Q: The target is a superoxide dismutase from Ascaridoidea, possibly one domain of a longer protein, and the starting binder is a 67-residue minibinder made mostly of helices. What is this target, and where does the binder sit on it?
Target sequence: MLFAVYVFYILTRCLFGEGLDTSPNEESRYAIAQIRSARGDIKGFIWFEQKFTPSRHCLIHANITGIPGEHGIAIADWGNMQNGCESMGYTFNPDRISKHVSFNKPMHRVGTLGNIIDGMYEDANNRYVTLFGRNSVIGRGVVIFENRDDGGDMNTIESRFDGNVGKAIACGIIGRVAGPSDRS
Starting binder sequence: DEALQLAEEFLELLQRIDARGDTSPETKEEKKKIARKIRPLADIAPDSPAGPQVQAILERAQRIVAQ

Predicted starting complex, target first:
């Protein structure tokens, strides 16, 4: 009975449109956060792009002026700048990962992006960040910090909490956009 | 449990600062920042054996800040 219901469901989907299109359309979703500091000396953007496919990997790219060196970058819970970047809260952690670890570790918080270097960030295949469903990062915040994310490797309260990233120095709200022509 | 250990350490720091008796706006904001860091630790552990302990730590921190 369950197998027959499942097969019927699949056949119905194929017959009524989505499987009959000779040019398979993958829904793509795009988002951008305009990154600013309070003084206006830091500015740029972070771009998100994701195809609705089984892989669901998200492309993340940032280009930001005014931040030489290494700085921690994270997606925070709230797209809220009411009291500056601190209103964005802390690293988005829907999987409830208890220990802050390096972006390079297989089990890190979704919002842990590692470090932006000389204002440039690239992750072509982020497997945690999504623009779809319940854990979509659209409407959340991106925060850039004064210090590098040390990966939680130091035996200090600050390192263990968030990688000792320190104060937020720039941030922006992630907004959905129409497509690649909006990347800037 | 990492979340409980961090929450305990943040509460201890908050209590040391509070014990100084400094009512300046700068110190009040410092205490609020420490207490806000306990919230995500409580959100990590709601169903673990440490969950009630982290929640109690959060509530105690919130009372200190509310004085």

A: Superoxide dismutases are enzymes that convert superoxide into oxygen and hydrogen peroxide. The site combines a helical patch, with I157, R160 and F161 close together and E86 on another helix, and loops carrying Y90, T91, R96, S98, K99 and R109. So it offers a greasy center, an aromatic ring, one acid and several positive charges. Two binder helices cover it. On helix 1, E2 and E9 form salt bridges with the target's R160, while L6 and F10 pack against I157 and its neighbors. On helix 2, K33 and R36 pair with the target's E86, K37 and P40 lie against Y90 and F161, and L41 rests on F161. Just beyond, D47 pairs with R96. The structures and the outcomes alike are computed: what follows are predicted changes in binding, and nobody has measured them.

Q: Start with helix 1. What happens with E2I/L6N, which puts a greasy residue at the binder's position 2 and a polar one at position 6?

A: The double mutant is predicted to bind much more weakly, so the starting design stays the best so far. E2 had touched the target's K99 and paired with R160, and L6 had packed on I157 and R160. Neither new side chain can be placed with confidence. A likely reason is mismatched polarity, with a charge partner lost at one position and a greasy contact at the other, but the pair doesn't show which mutation costs more.

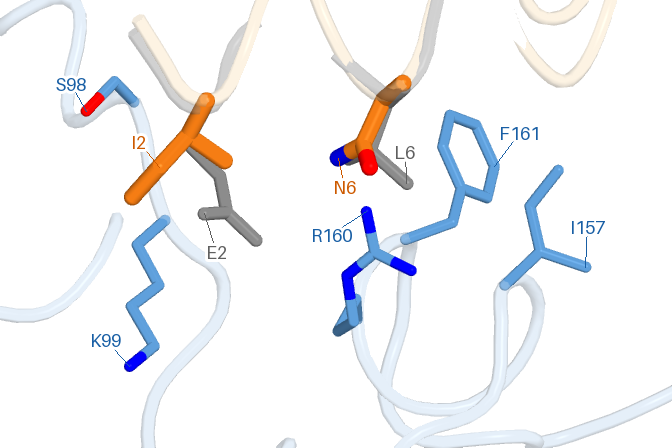
Close-up of E2I/L6N laid onto the earlier design's pose, with the old side chains in gray, the new ones in orange and the target's S98, K99, I157, R160 and F161 in blue. The close-ups each come from a single predicted structure, whose polar contacts are dashed; the description keeps to bonds found in a majority of the models.

Q: What about E2D alone, which keeps the negative charge but shortens the side chain?

A: A predicted loss, plain but smaller than the previous one, so E2 stays. D2 still rests against the target's K99, but the salt bridge with R160 is gone. Aspartate is one carbon shorter than glutamate, so reach may be the problem.

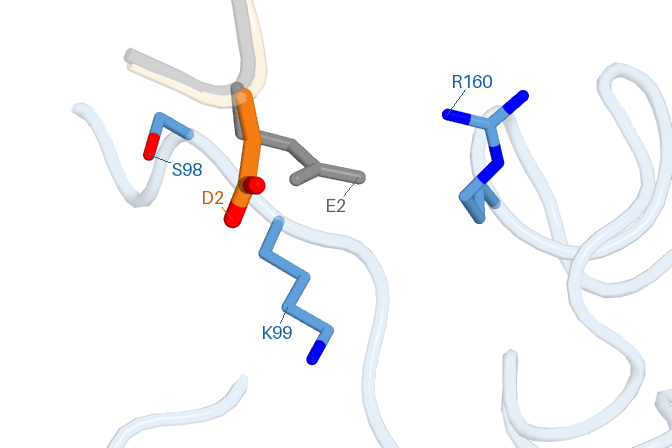
Close-up of E2D with the target's S98, K99 and R160.

Q: And E9R, which reverses the charge one helix position before F10?

A: This one is predicted to destabilize the complex strongly, and it is not kept. E9 had packed on the target's I157 and paired with R160. R9 still reaches I157, but the salt bridge is lost, and a new hydrogen bond from the binder's Q5 to R160 doesn't make up for it. Putting a positive charge near the positive R160 probably explains much of the damage.

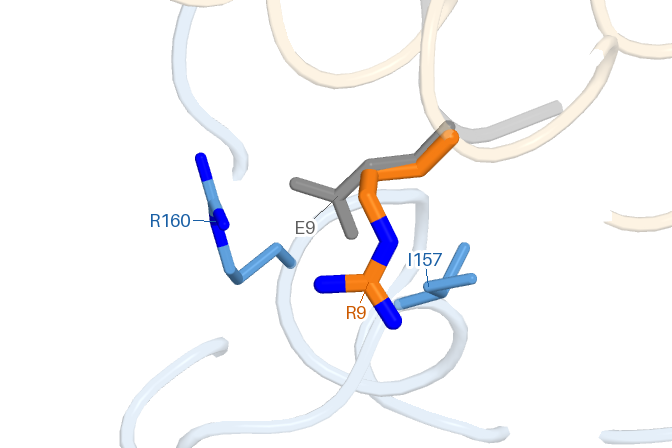
Close-up of E9R with the target's I157 and R160.

Q: Next is F10Q/R36K, with one mutation on each helix. F10 packs on the target's I157 and F161, and R36 pairs with E86. How does it do?

A: It is predicted to bind far more weakly than the best design so far, which remains the start. Neither Q10 nor K36 settles into a confident position. Swapping an aromatic ring for a polar side chain against two greasy residues is a plausible cause, since R36K at least keeps its charge. Still, the two mutations came together, so the blame can't be assigned.

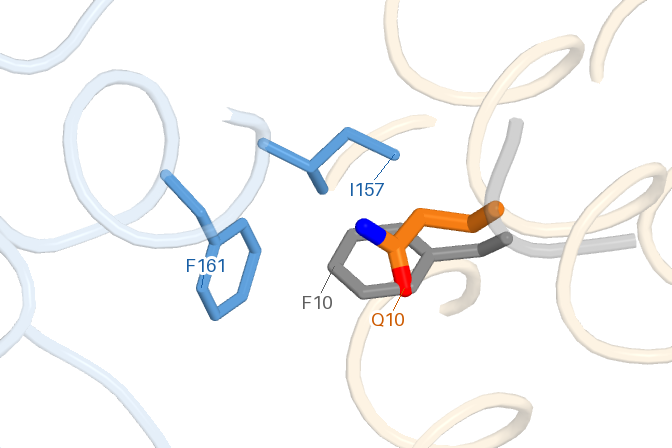
Close-up of F10Q with the target's I157 and F161.

Q: On helix 2, what does P40Y do where the proline lies against the target's Y90 and F161?

A: It brings a predicted gain in binding and becomes the best design so far. Y40 keeps both of the proline's contacts, adds T91, and its side chain makes a hydrogen bond to the backbone of T91. The larger aromatic side chain, with its hydroxyl group, likely suits this mixed greasy and polar spot better than a compact proline.

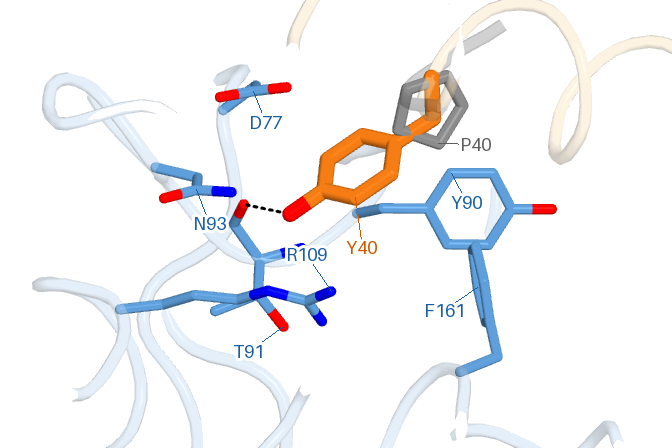
Close-up of P40Y with the target's D77, Y90, T91, N93, R109 and F161.

Q: With Y40 in place, what does K33S do to the salt bridge with the target's E86?

A: It removes the bridge, yet predicted binding is essentially unchanged, so K33 stays. S33 only grazes the target's Y90, and the binder's I44 also loses its contact with S98. The contacts alone would suggest a loss; perhaps this salt bridge adds little to the predicted binding.

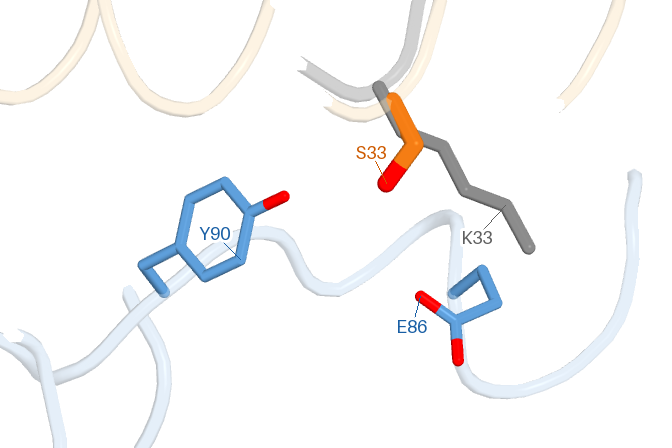
Close-up of K33S with the target's E86 and Y90.

Q: E29 sits near that same E86, negative beside negative. Does E29Y change anything?

A: No clear change is predicted, and the mutation is not carried forward. Y29 takes away the like charge but makes only slight contact with the target's E86. The repulsion was probably weak to begin with.

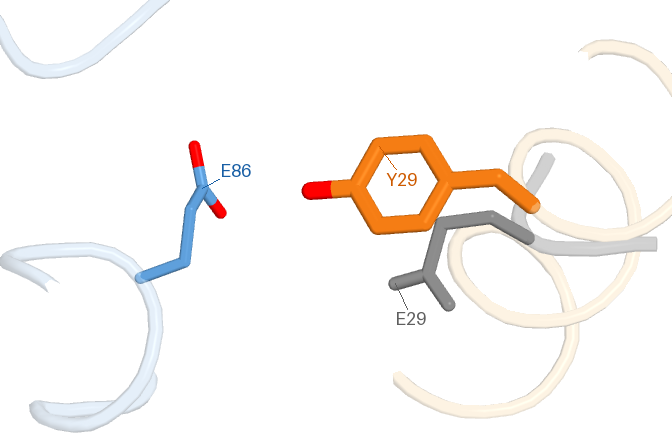
Close-up of E29Y with the target's E86.

Q: What if K33 keeps its positive charge but becomes arginine, K33R?

A: The design is predicted to bind about as well as before, and lysine stays. R33 forms the same kind of salt bridge with the target's E86, while I44 again loses S98. One positive side chain simply stands in for another, which fits a position where even serine made no difference.

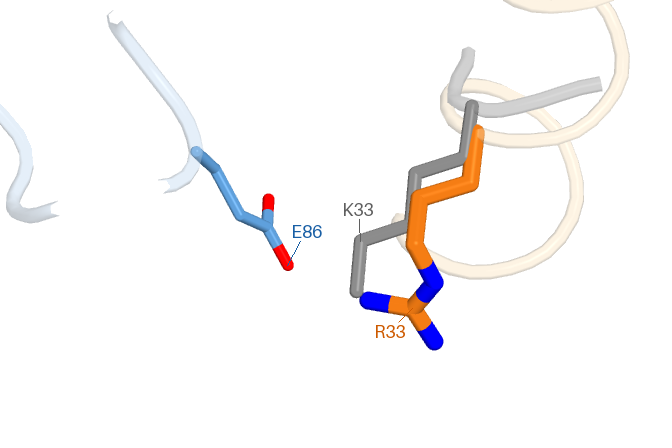
Close-up of K33R with the target's E86.

Q: Now P46V/A50S. P46 packs on the target's R96 near the end of helix 2, and A50, on helix 3, has no steady contact with the target. What is the outcome?

A: The pair is predicted to stabilize the complex, and both mutations join the best design so far. The contacts don't explain it: V46 touches R96 less than the proline did, and S50 has no steady contact, just like the alanine. The cause may lie within the binder itself, but that is a guess, and neither mutation can claim the gain alone.

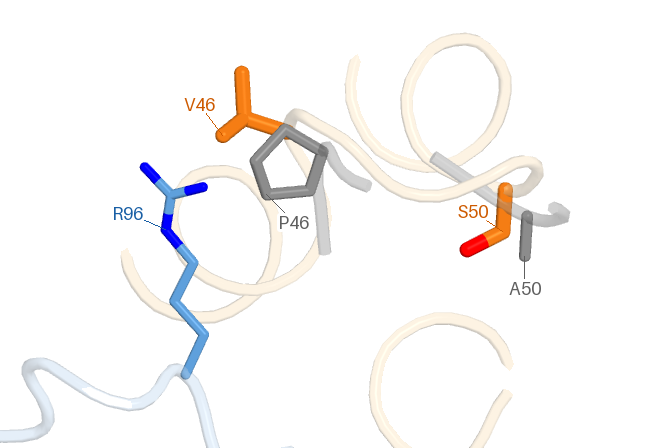
Close-up of P46V/A50S with the target's R96.

Q: The best design so far now carries Y40, V46 and S50. What does L41K do to the leucine resting on the target's F161?

A: It is predicted to bind more weakly, so L41 is kept. K41 still lies along F161 and gains a hydrogen bond to the backbone of S98, but its charge comes close to the target's positive R109, and Y40 loses its contact with T91. The like charges are a reasonable suspect, as the new hydrogen bond evidently doesn't compensate.

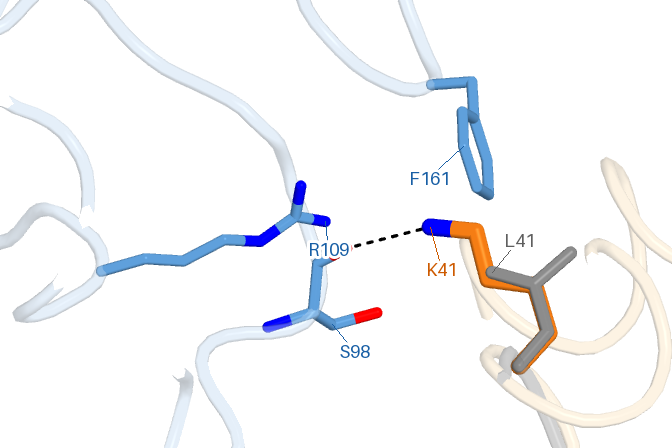
Close-up of L41K with the target's S98, R109 and F161.

Q: Back on helix 1, what does the small reshaping L6I do?

A: Predicted binding holds steady, and leucine stays. I6 keeps the target's R160 but loses I157, and F10 picks up E158. E2 loses both S98 and its salt bridge with R160. That last loss costs nothing visible here, so the missing bridge may not be the whole story behind the weaker E2D. Isoleucine is as greasy as leucine, which probably helps it pass.

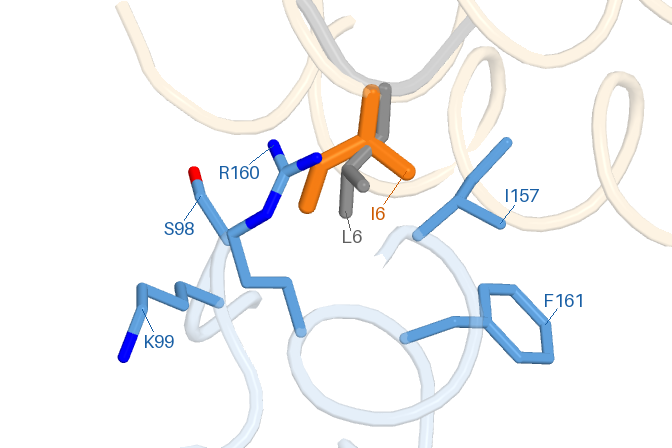
Close-up of L6I with the target's S98, K99, I157, R160 and F161.

Q: Q5 is close by, just grazing the target's R160. Does Q5V matter?

A: Hardly: no real change is predicted, and Q5 remains. V5 grazes R160 in the same way, and the only other difference is that E2 loses its contact with S98. A side chain at the edge of the interface probably has little to win or lose.

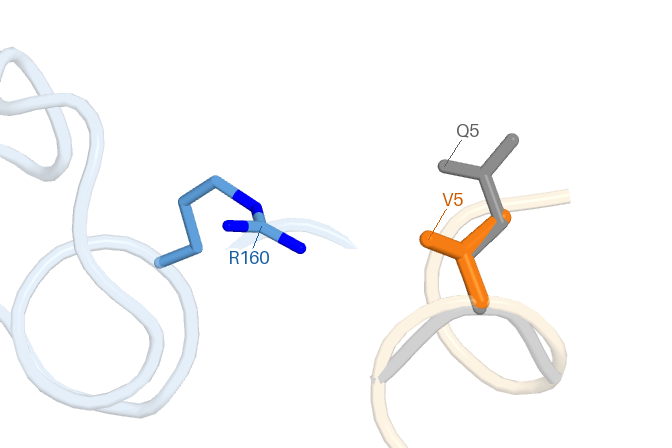
Close-up of Q5V with the target's R160.

Q: What about Y40D/V46P, which puts an acid at position 40 and restores the proline at 46?

A: A large predicted loss, so Y40 and V46 both stay. D40 still touches the target's Y90 and F161, but T91 and its hydrogen bond are gone, and the new negative charge lies close to D77. P46 regains its packing on R96 without rescuing the design. Repulsion from D77 is a likely contributor, though the double mutant can't separate the two changes.

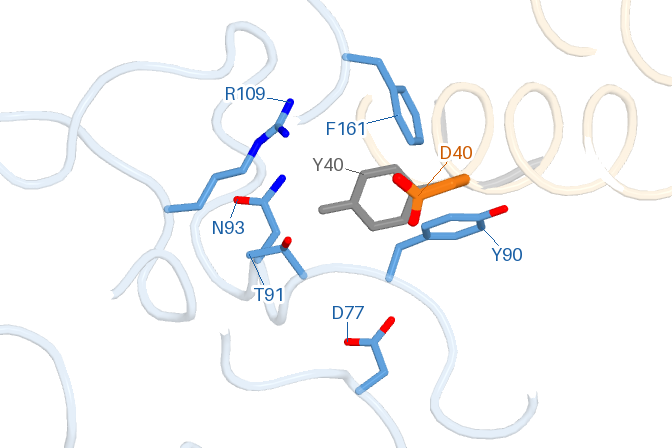
Close-up of Y40D with the target's D77, Y90, T91, N93, R109 and F161.

Q: Then E9Y/L13R on helix 1, where E9 pairs with the target's R160 and L13 only brushes I157?

A: It is predicted to bind about equally well, so the best design so far doesn't change. Y9 keeps I157 but gives up the salt bridge with R160. Meanwhile R13 forms a new one with the target's E158, Q5 gains a hydrogen bond to R160, and L6 reaches F161. These gains may offset the lost bridge, but the pair leaves each mutation's share unknown.

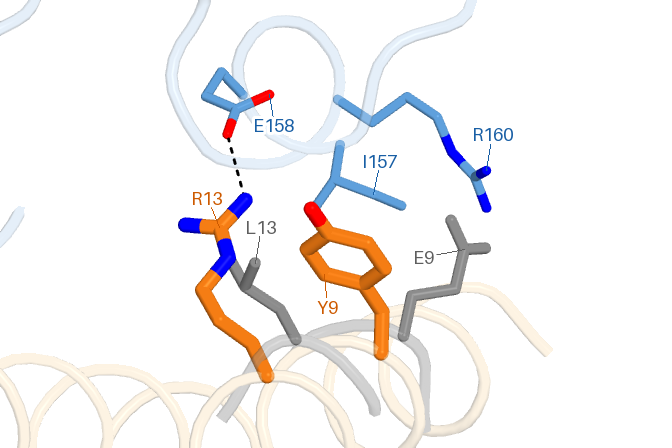
Close-up of E9Y/L13R with the target's I157, E158 and R160.

Q: Y40L tests position 40 by itself, with a greasy side chain but no ring or hydroxyl. How does it fare?

A: It is predicted to destabilize the complex badly, and the tyrosine stays. L40 packs on the target's Y90 and F161 but loses both the contact with T91 and the hydrogen bond to its backbone. Since this is a single mutation, the loss belongs to position 40. Greasy contact alone seems not to be enough there.

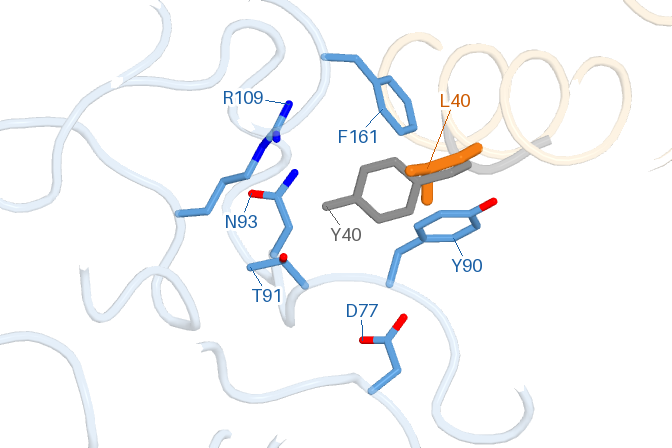
Close-up of Y40L with the target's D77, Y90, T91, N93, R109 and F161.

Q: And L41V/V46P, which trims the leucine and brings back the proline?

A: The complex is predicted to be weaker, and neither mutation is adopted. V41 still touches the target's F161, P46 grazes R96 much as V46 did, and L6 loses I157. The smaller valine may fill the space over F161 less well, but the returning proline could be equally responsible.

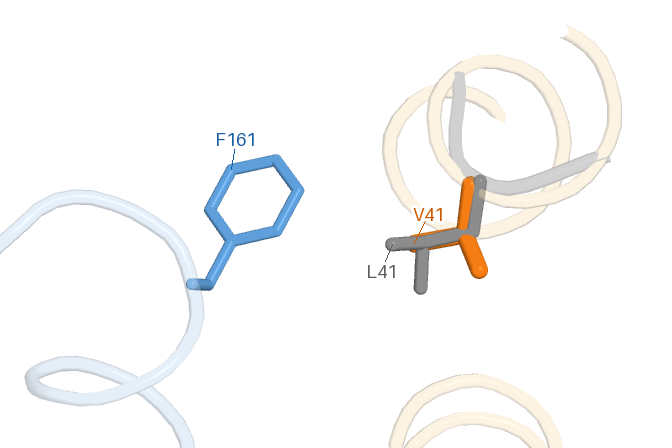
Close-up of L41V with the target's F161.

Q: Which design ends up best, and how does it compare with the start?

A: The best is the one carrying P40Y/P46V/A50S, and it is predicted to bind far more tightly than the start. Y40 holds Y90, T91 and F161, while helix 1 keeps its contacts with I157, R160 and F161.
Final binder sequence: DEALQLAEEFLELLQRIDARGDTSPETKEEKKKIARKIRYLADIAVDSPSGPQVQAILERAQRIVAQ

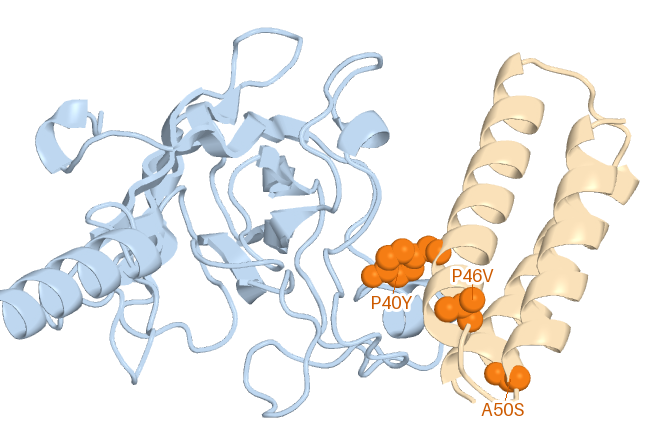
The whole final complex, with the target in pale blue, the binder in pale orange and the side chains that differ from the start, at positions 40, 46 and 50, as orange spheres.

Q: So what does this target want from a binder?

A: The predictions favor a tyrosine at binder position 40 above all, able to cover the target's Y90 and F161 and to hydrogen-bond to the backbone of T91. Proline and leucine there are both predicted to be weaker, and aspartate did badly in a double mutant. Position 41 favors leucine over F161; lysine is predicted to be worse, and valine was weaker alongside another change. On helix 1, position 6 accepts leucine or isoleucine, while the failures that included L6N and F10Q hint, without proof, that polar side chains fit poorly against I157 and F161.

Near R160, glutamate is the safer choice at position 2, and arginine is the one to avoid at position 9, where tyrosine held up only together with L13R. Positions 5, 29 and 33 look forgiving, so a salt bridge with E86 is no guarantee of tighter predicted binding. Valine at 46 with serine at 50 is worth keeping as a pair, with its cause left open.